User: The target is nucleoside 2-deoxyribosyltransferase from Candidatus Saccharibacteria: MKILVSASMRHADKFAALQELLEAAGYQATMPQTEERLTKRQYIDEHMSRLQDSNALLLANFDDERGDGYIGASCFFEAGWAFALGKPVYALRPIDAKSPFAEDLMAIDCTVINGDMSKIKGGIDE

The starting binder is a nanobody: DVQLQASGGGSVQAGGSLRLSCVASQNLSIFTILGWYRQVPGSQRERVALIIEEFVYYAGSVEGRFTISRDNAKNSIYLQMNNLKPEDSAVYYCRAKGKREYWGQGTQVTVSS

This is the structural model for those sequences.
Amino acid sequence: MKILVSASMRHADKFAALQELLEAAGYQATMPQTEERLTKRQYIDEHMSRLQDSNALLLANFDDERGDGYIGASCFFEAGWAFALGKPVYALRPIDAKSPFAEDLMAIDCTVINGDMSKIKGGIDE
Amino acid sequence: DVQLQASGGGSVQAGGSLRLSCVASQNLSIFTILGWYRQVPGSQRERVALIIEEFVYYAGSVEGRFTISRDNAKNSIYLQMNNLKPEDSAVYYCRAKGKREYWGQGTQVTVSS
Repeated sequence: MKILVSASMRHADKFAALQELLEAAGYQATMPQTEERLTKRQYIDEHMSRLQDSNALLLANFDDERGDGYIGASCFFEAGWAFALGKPVYALRPIDAKSPFAEDLMAIDCTVINGDMSKIKGGIDE
Repeated sequence: DVQLQASGGGSVQAGGSLRLSCVASQNLSIFTILGWYRQVPGSQRERVALIIEEFVYYAGSVEGRFTISRDNAKNSIYLQMNNLKPEDSAVYYCRAKGKREYWGQGTQVTVSS
């Protein structure tokens, strides 16, 4: 099962650890790119291509100075794409109910795993 | 350079408990991954339990029986092992990874029927 991780690059120092956690749980994880001379549009196109090749999207919403379990506009945009492609959306940490995106994420059945990677495999009735 | 000293292994009957300890020579805050692994001769080293940030991972075979924890004041990582089974017999290694990866020298756990 291939998982694309959507996260702010400010958390890039956590990507290797998160990848190891996902691989330990038996997933193939694709992390956000840490570099590039890509335009914003080229980055979006590449990320969407990776999403199409994946089975699910994981929002790696680590706590930071913007808030606990913060989800930015770019990650929310990518969650919308995953929903449109019929791919399940997961969130690493609880989503603050006051987030401007919380209602929409709940409506598309975004599953909060709170660090329990086994919930990704169990997201289908089992 | 970081040193990890593992201890607490031993022999115990099935159903028993052991507590493993791993003392680091550096503050644990410099590491992004802390964990315990185990290895049986002739097999690959397998993950037992990890601490990554605030998240904890357990292998399915030990979930509910083992508890990983840390004590930052003592630079120590622990593995509480309850309801031990013969298949838990292995050499247990602690791991700490930040920019570099460090391993303890291992501690033998032997569980008899």

What is the site like?

Advisor: It combines the target's helical residues D13, K14, A17, L18, E20, L21, A24 and M117 with its loop residues F62, L92, R93, N114 and G115. Numbering runs sequentially along each chain, with no antibody scheme. All structures and binding changes here are computed, not measured. The starting nanobody has no reliable pose.

User: If I52F were made in the binder's CDR2, would binding suffer?

Advisor: No, predicted binding improves greatly, and this variant becomes the baseline. A defined pose appears, with F52 against target K14, A17, L18, L21 and F62. The larger aromatic side chain probably fills this mostly hydrophobic patch better than isoleucine.

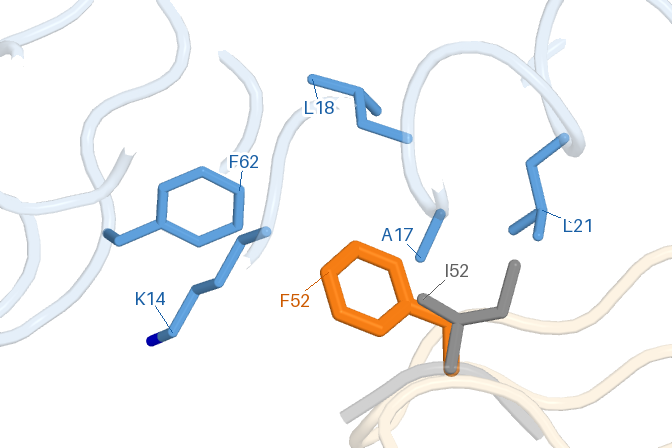
I52F with target K14, A17, L18, L21 and F62, showing the old side chain in gray, the new in orange and target residues in blue. Each close-up shows one of several predicted models, with close polar atoms joined by dashes; a bond that most other predictions lack is treated as absent in the text.

User: Binder F55 rests on target L92, R93, N114 and G115. How would binding shift with F55Y and, at the hydrophobic patch, F52V?

Advisor: It would likely weaken sharply. No dependable pose remains. Valine may be too small for the patch, though this pair cannot separate the two effects.

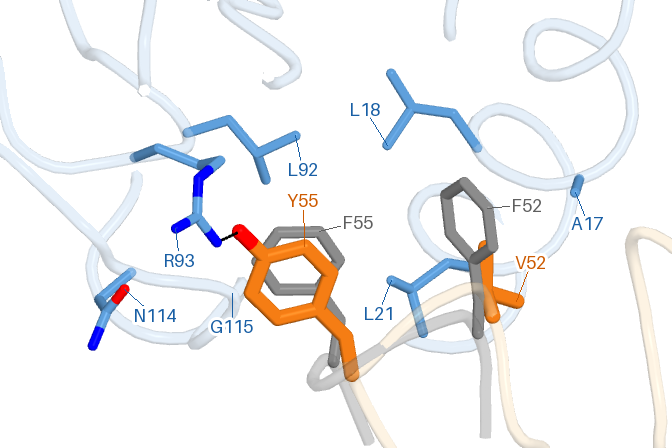
F55Y and F52V with target A17, L18, L21, L92, R93, N114 and G115.

User: Next to loop-bound F55, binder V56 only grazes target G115. Is F55H with V56H better, worse or the same as the baseline?

Advisor: Worse, in the prediction. H55 hydrogen-bonds to the backbone of target N114 but leaves L92 and R93, while H56 finds no lasting contact. The new bond may not repay the lost packing, although either mutation could contribute.

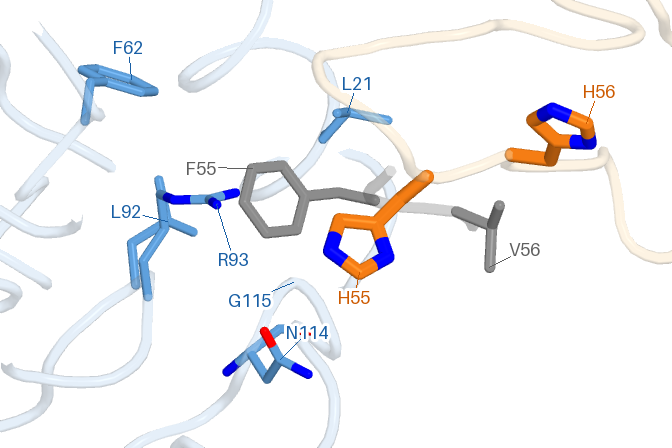
F55H and V56H with target L21, F62, L92, R93, N114 and G115.

User: Binder Y57 lies against target A24 and A25, hydrogen-bonding to the A24 backbone. Would Y57V, plus F52W at the patch, count as affinity-maturing?

Advisor: No, predicted affinity stays about flat, so neither is kept. W52 touches the same residues as F52, suggesting room for a larger ring. V57 trades the hydrogen bond for contact with target L21, and binder E53 loses a salt bridge to target K14. Gains and losses may cancel.

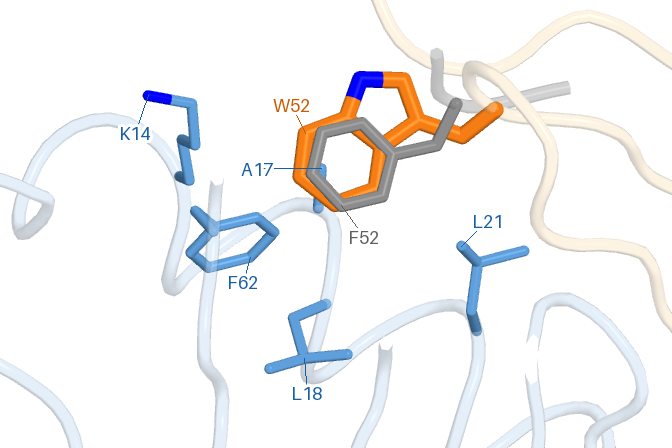
F52W with target K14, A17, L18, L21 and F62.

User: Will the target be bound less tightly after Y57D replaces that same tyrosine?

Advisor: Yes, less tightly, as modelled. D57 holds no steady contact, and binder I33 and R47 come away from target E20 and A24. A short, charged side chain seems a poor substitute on this nonpolar surface.

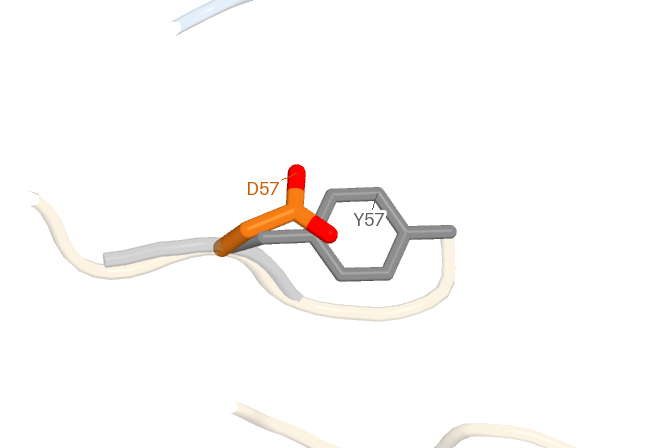
Y57D, with the old binder laid onto the new pose and no target residue close enough to draw.

User: If F52Y alone were made at the hydrophobic patch, would binding suffer?

Advisor: Yes, predicted binding suffers badly. The pose becomes uncertain. Tyrosine adds only a hydroxyl, so the likely cost is burying a polar group among nonpolar side chains.

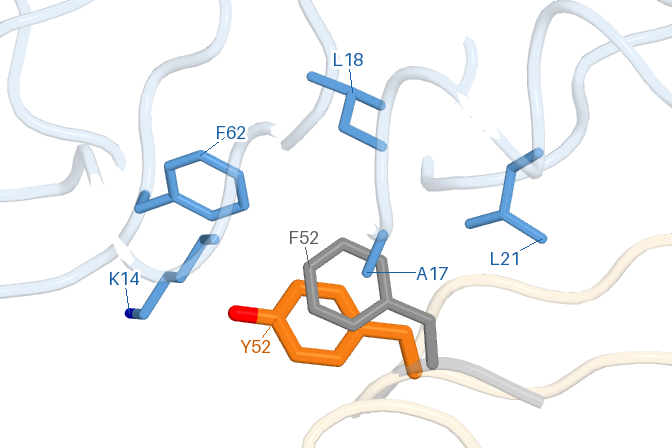
F52Y with target K14, A17, L18, L21 and F62.

User: Binder E54 forms a salt bridge with target R93. How would binding shift with E54T?

Advisor: It would probably strengthen, and E54T joins I52F in the baseline. T54 hydrogen-bonds to target R93 instead. Binder E53 now presses against target K14 and F62, and binder Y57 moves its hydrogen bond from the backbone of target A24 to that of G115. This resettling might help, but it also appears in the losing histidine variant, so the contacts do not fully explain the gain.

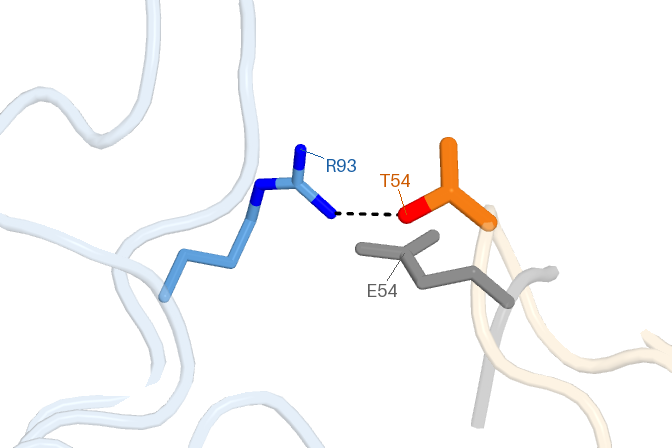
E54T with target R93.

User: Binder Y57 now touches target L21 and G115, while F55 still covers the loops. Is F55S with Y57K better, worse or the same?

Advisor: Far worse, by prediction. S55 hydrogen-bonds to the backbone of target N114 but gives up L92 and R93, and K57 merely brushes target D116. Removing both rings probably sacrifices too much packing.

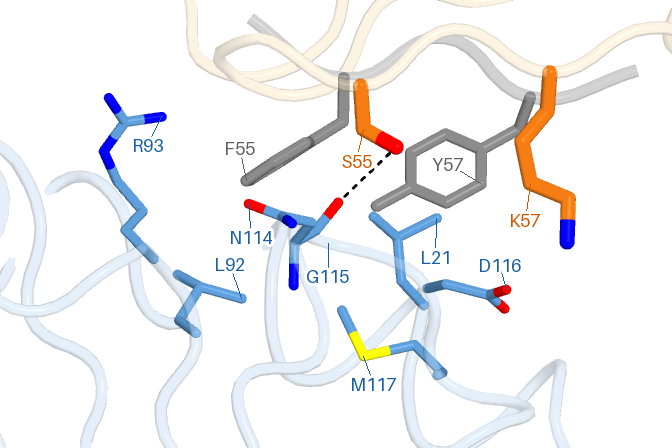
F55S and Y57K with target L21, L92, R93, N114, G115 and D116.

User: Binder T32, in CDR1, skims target D13 and A17. Binder E53 touches target F62 and pairs with K14. Would T32Y with E53F mature affinity?

Advisor: No, predicted affinity erodes severely. No trustworthy pose emerges. Losing the charge pair, crowding by two new rings, or both could be responsible.

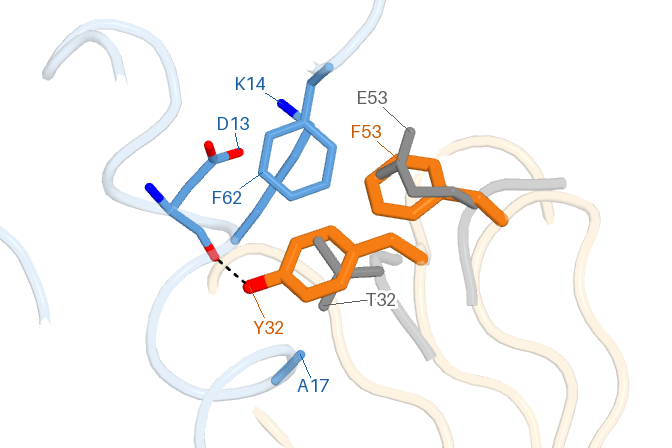
E53F and T32Y with target D13, K14, A17 and F62.

User: Will the target be bound less tightly if only that glutamate changes, through E53S?

Advisor: Yes, much less tightly, the model suggests. S53 has no stable partner, and binder F55 slips off target R93. Glutamate apparently supplies both the charge to pair with target K14 and the length to reach F62.

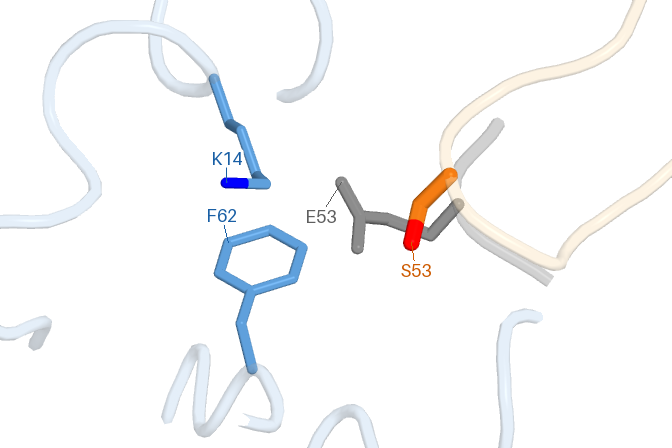
E53S with target K14 and F62.

User: In this baseline, binder F52 touches target A17, L18, L21 and F62. If F52Y were combined with F55L at the loops, would binding suffer?

Advisor: Yes, it is expected to suffer. The pose shifts: Y52 touches only target K14 and A17, while L55 takes over target L21 and F62 alongside L92 and G115. Binder E53 loses its salt bridge. This fits the idea that the patch disfavors a hydroxyl, though both mutations may drive the movement.

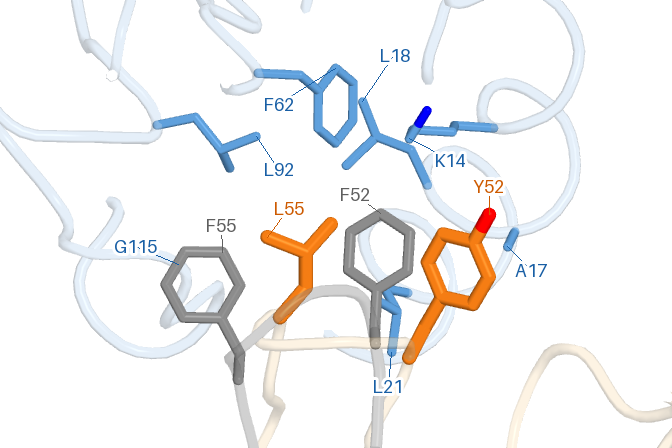
F55L and F52Y with target K14, A17, L18, L21, F62, L92 and G115.

User: Binder I33 sits against target A17, as does F52. How would binding shift with I33L and F52G?

Advisor: It would likely weaken greatly. The model cannot place the binder reliably. Glycine removes the whole anchoring ring, a plausible cause, but the effect of I33L is not isolated.

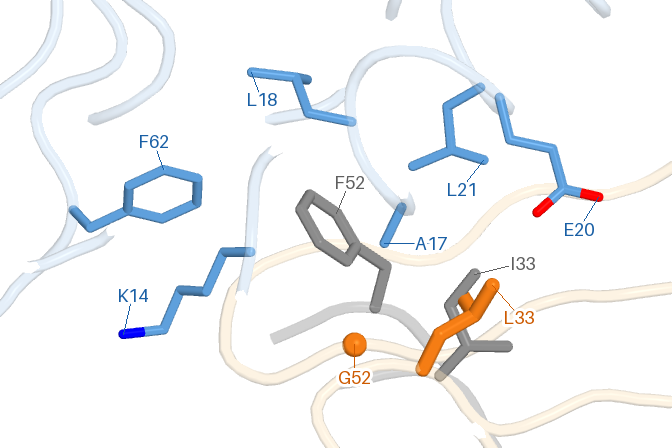
F52G and I33L with target K14, A17, L18, E20, L21 and F62.

User: E53W and T54F would replace the binder's polar partners for target K14 and R93. Is that variant better, worse or the same?

Advisor: Much worse, as computed. W53 lies against target F62, D63 and R93, and F54 against R93, but the salt bridge and hydrogen bond are gone. Aromatic bulk seems unable to replace polar pairing with these basic residues.

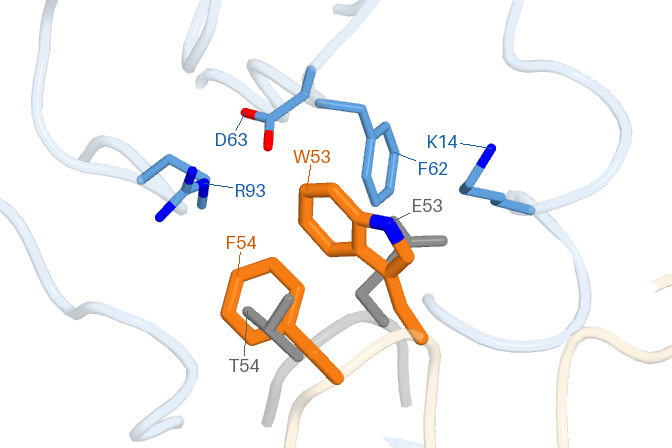
E53W and T54F with target K14, F62, D63 and R93.

User: In CDR3, binder R95 forms a salt bridge with target E20. Would R95N be an affinity-maturing change?

Advisor: No, modelled affinity drops steeply. There is no longer a convincing pose. Asparagine is shorter and neutral, which suggests that this charge pair helps hold the binder in place.

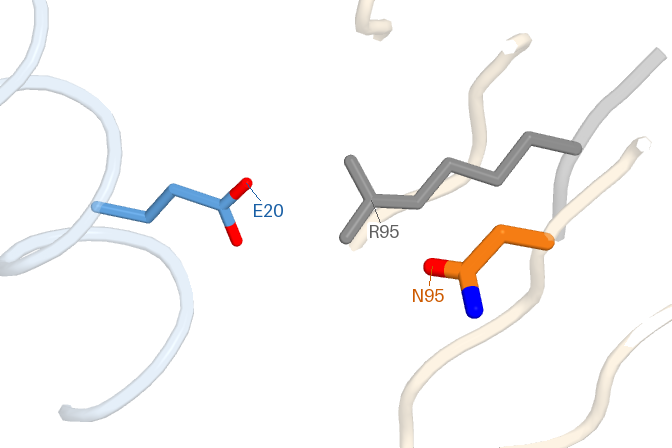
R95N with target E20.

User: Binder V56 has no persistent target contact in this baseline. Will binding be less tight after V56T?

Advisor: No, it is predicted to be about equally tight, and the baseline keeps valine. T56 also stays clear of the target, which probably explains why a similarly sized polar residue matters little.

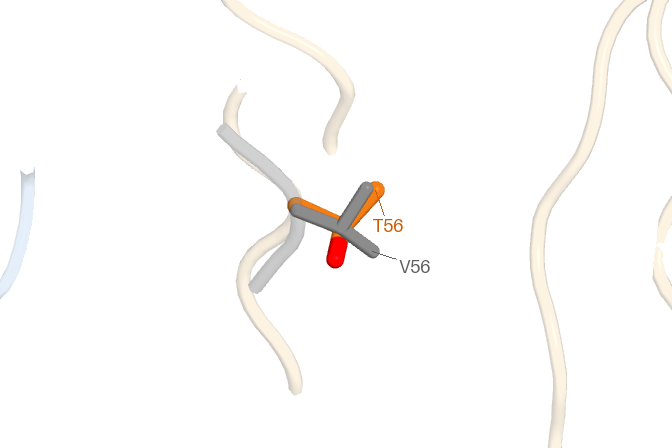
V56T, with no target residue near enough to draw.

User: Binder F55 covers the loops, and Y57 hydrogen-bonds to the backbone of target G115. If F55V and Y57F were made, would binding suffer?

Advisor: Yes, heavily, according to the prediction. No settled pose is found. Valine offers less packing surface and phenylalanine lacks the bonding hydroxyl, so either loss could matter.

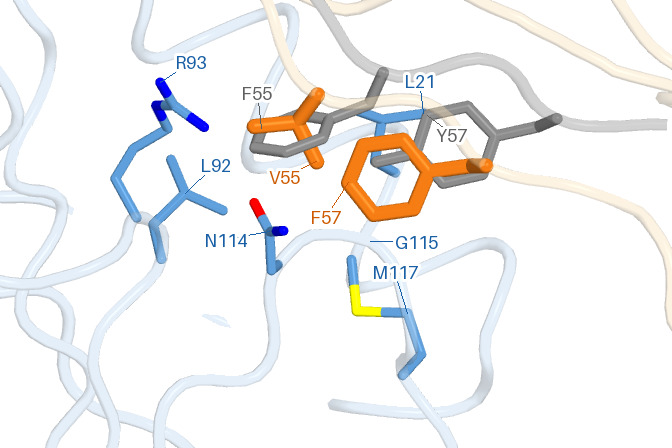
F55V and Y57F with target L21, L92, R93, N114, G115 and M117.

User: How would binding shift with F55Y alone, where the ring meets target L92, R93, N114 and G115?

Advisor: It would probably change little, so F55 stays. Y55 keeps those contacts and adds hydrogen bonds to target R93, N114 and the L92 backbone. They may only repay the cost of stripping water from the polar groups. This tolerance also points toward F52V as the trouble in the earlier pairing, though the baseline differs.

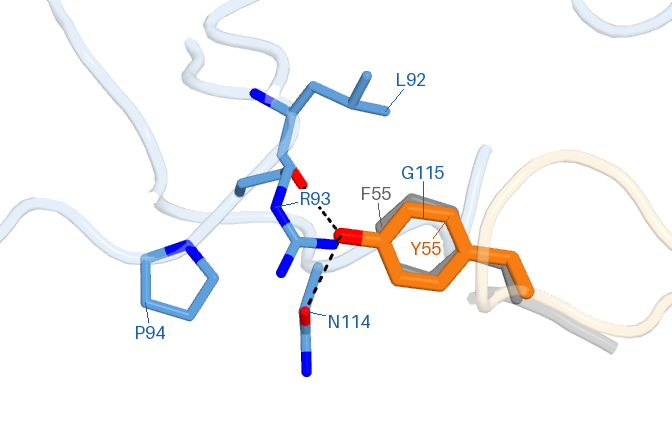
F55Y with target L92, R93, P94, N114 and G115.

User: Binder T32 lightly touches target D13 and A17, and T54 hydrogen-bonds to target R93. Is T32V with T54E better, worse or the same?

Advisor: Better, in the prediction, and it becomes the baseline. V32 nestles against target K14 and E54 regains its salt bridge with target R93, which binder F55 no longer touches. Only T32V separates this variant from the earlier, lower-ranked I52F baseline, so valine appears helpful, perhaps by meeting the nonpolar stem of the lysine.

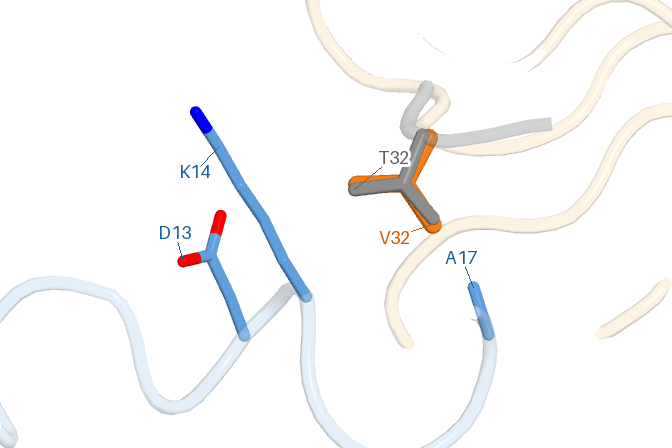
T32V with target D13, K14 and A17.

User: Which design is best overall?

Advisor: That latest variant, which carries T32V and I52F, with position 54 back at glutamate. It has a confidently modelled interface and is predicted to bind far better than the start.

Its sequence is: DVQLQASGGGSVQAGGSLRLSCVASQNLSIFVILGWYRQVPGSQRERVALIFEEFVYYAGSVEGRFTISRDNAKNSIYLQMNNLKPEDSAVYYCRAKGKREYWGQGTQVTVSS

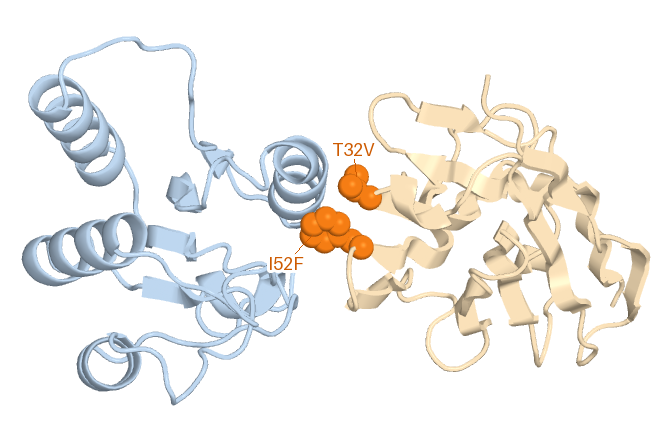
The whole final complex, with the target pale blue, the binder pale orange and the side chains changed by T32V and I52F as orange spheres.

User: What does this target want from a binder?

Advisor: The predictions favor an interface led by CDR2, with a hydrophobic ring at binder position 52 on target A17, L18, L21 and F62. Phenylalanine suits it, and tryptophan appears tolerated in the one pairing tried. At binder position 55, phenylalanine or tyrosine covers target L92, N114 and G115, while binder Y57 reaches target L21 and the G115 backbone.

Around that core, they favor complementary charges: binder E53 with target K14 and R93, and binder R95 with target E20. Position 54 can engage target R93 through glutamate or threonine, with threonine ahead in the only direct comparison. In CDR1, aliphatic V32 and I33 rest on target K14 and A17, respectively.

The predictions disfavor tyrosine at 52, aspartate at 57 and loss of the charged side chains at 53 or 95. Variants with small residues at 52 or 55 also fare poorly, though each carries a second mutation. Extra hydrogen bonds alone do not guarantee a predicted gain.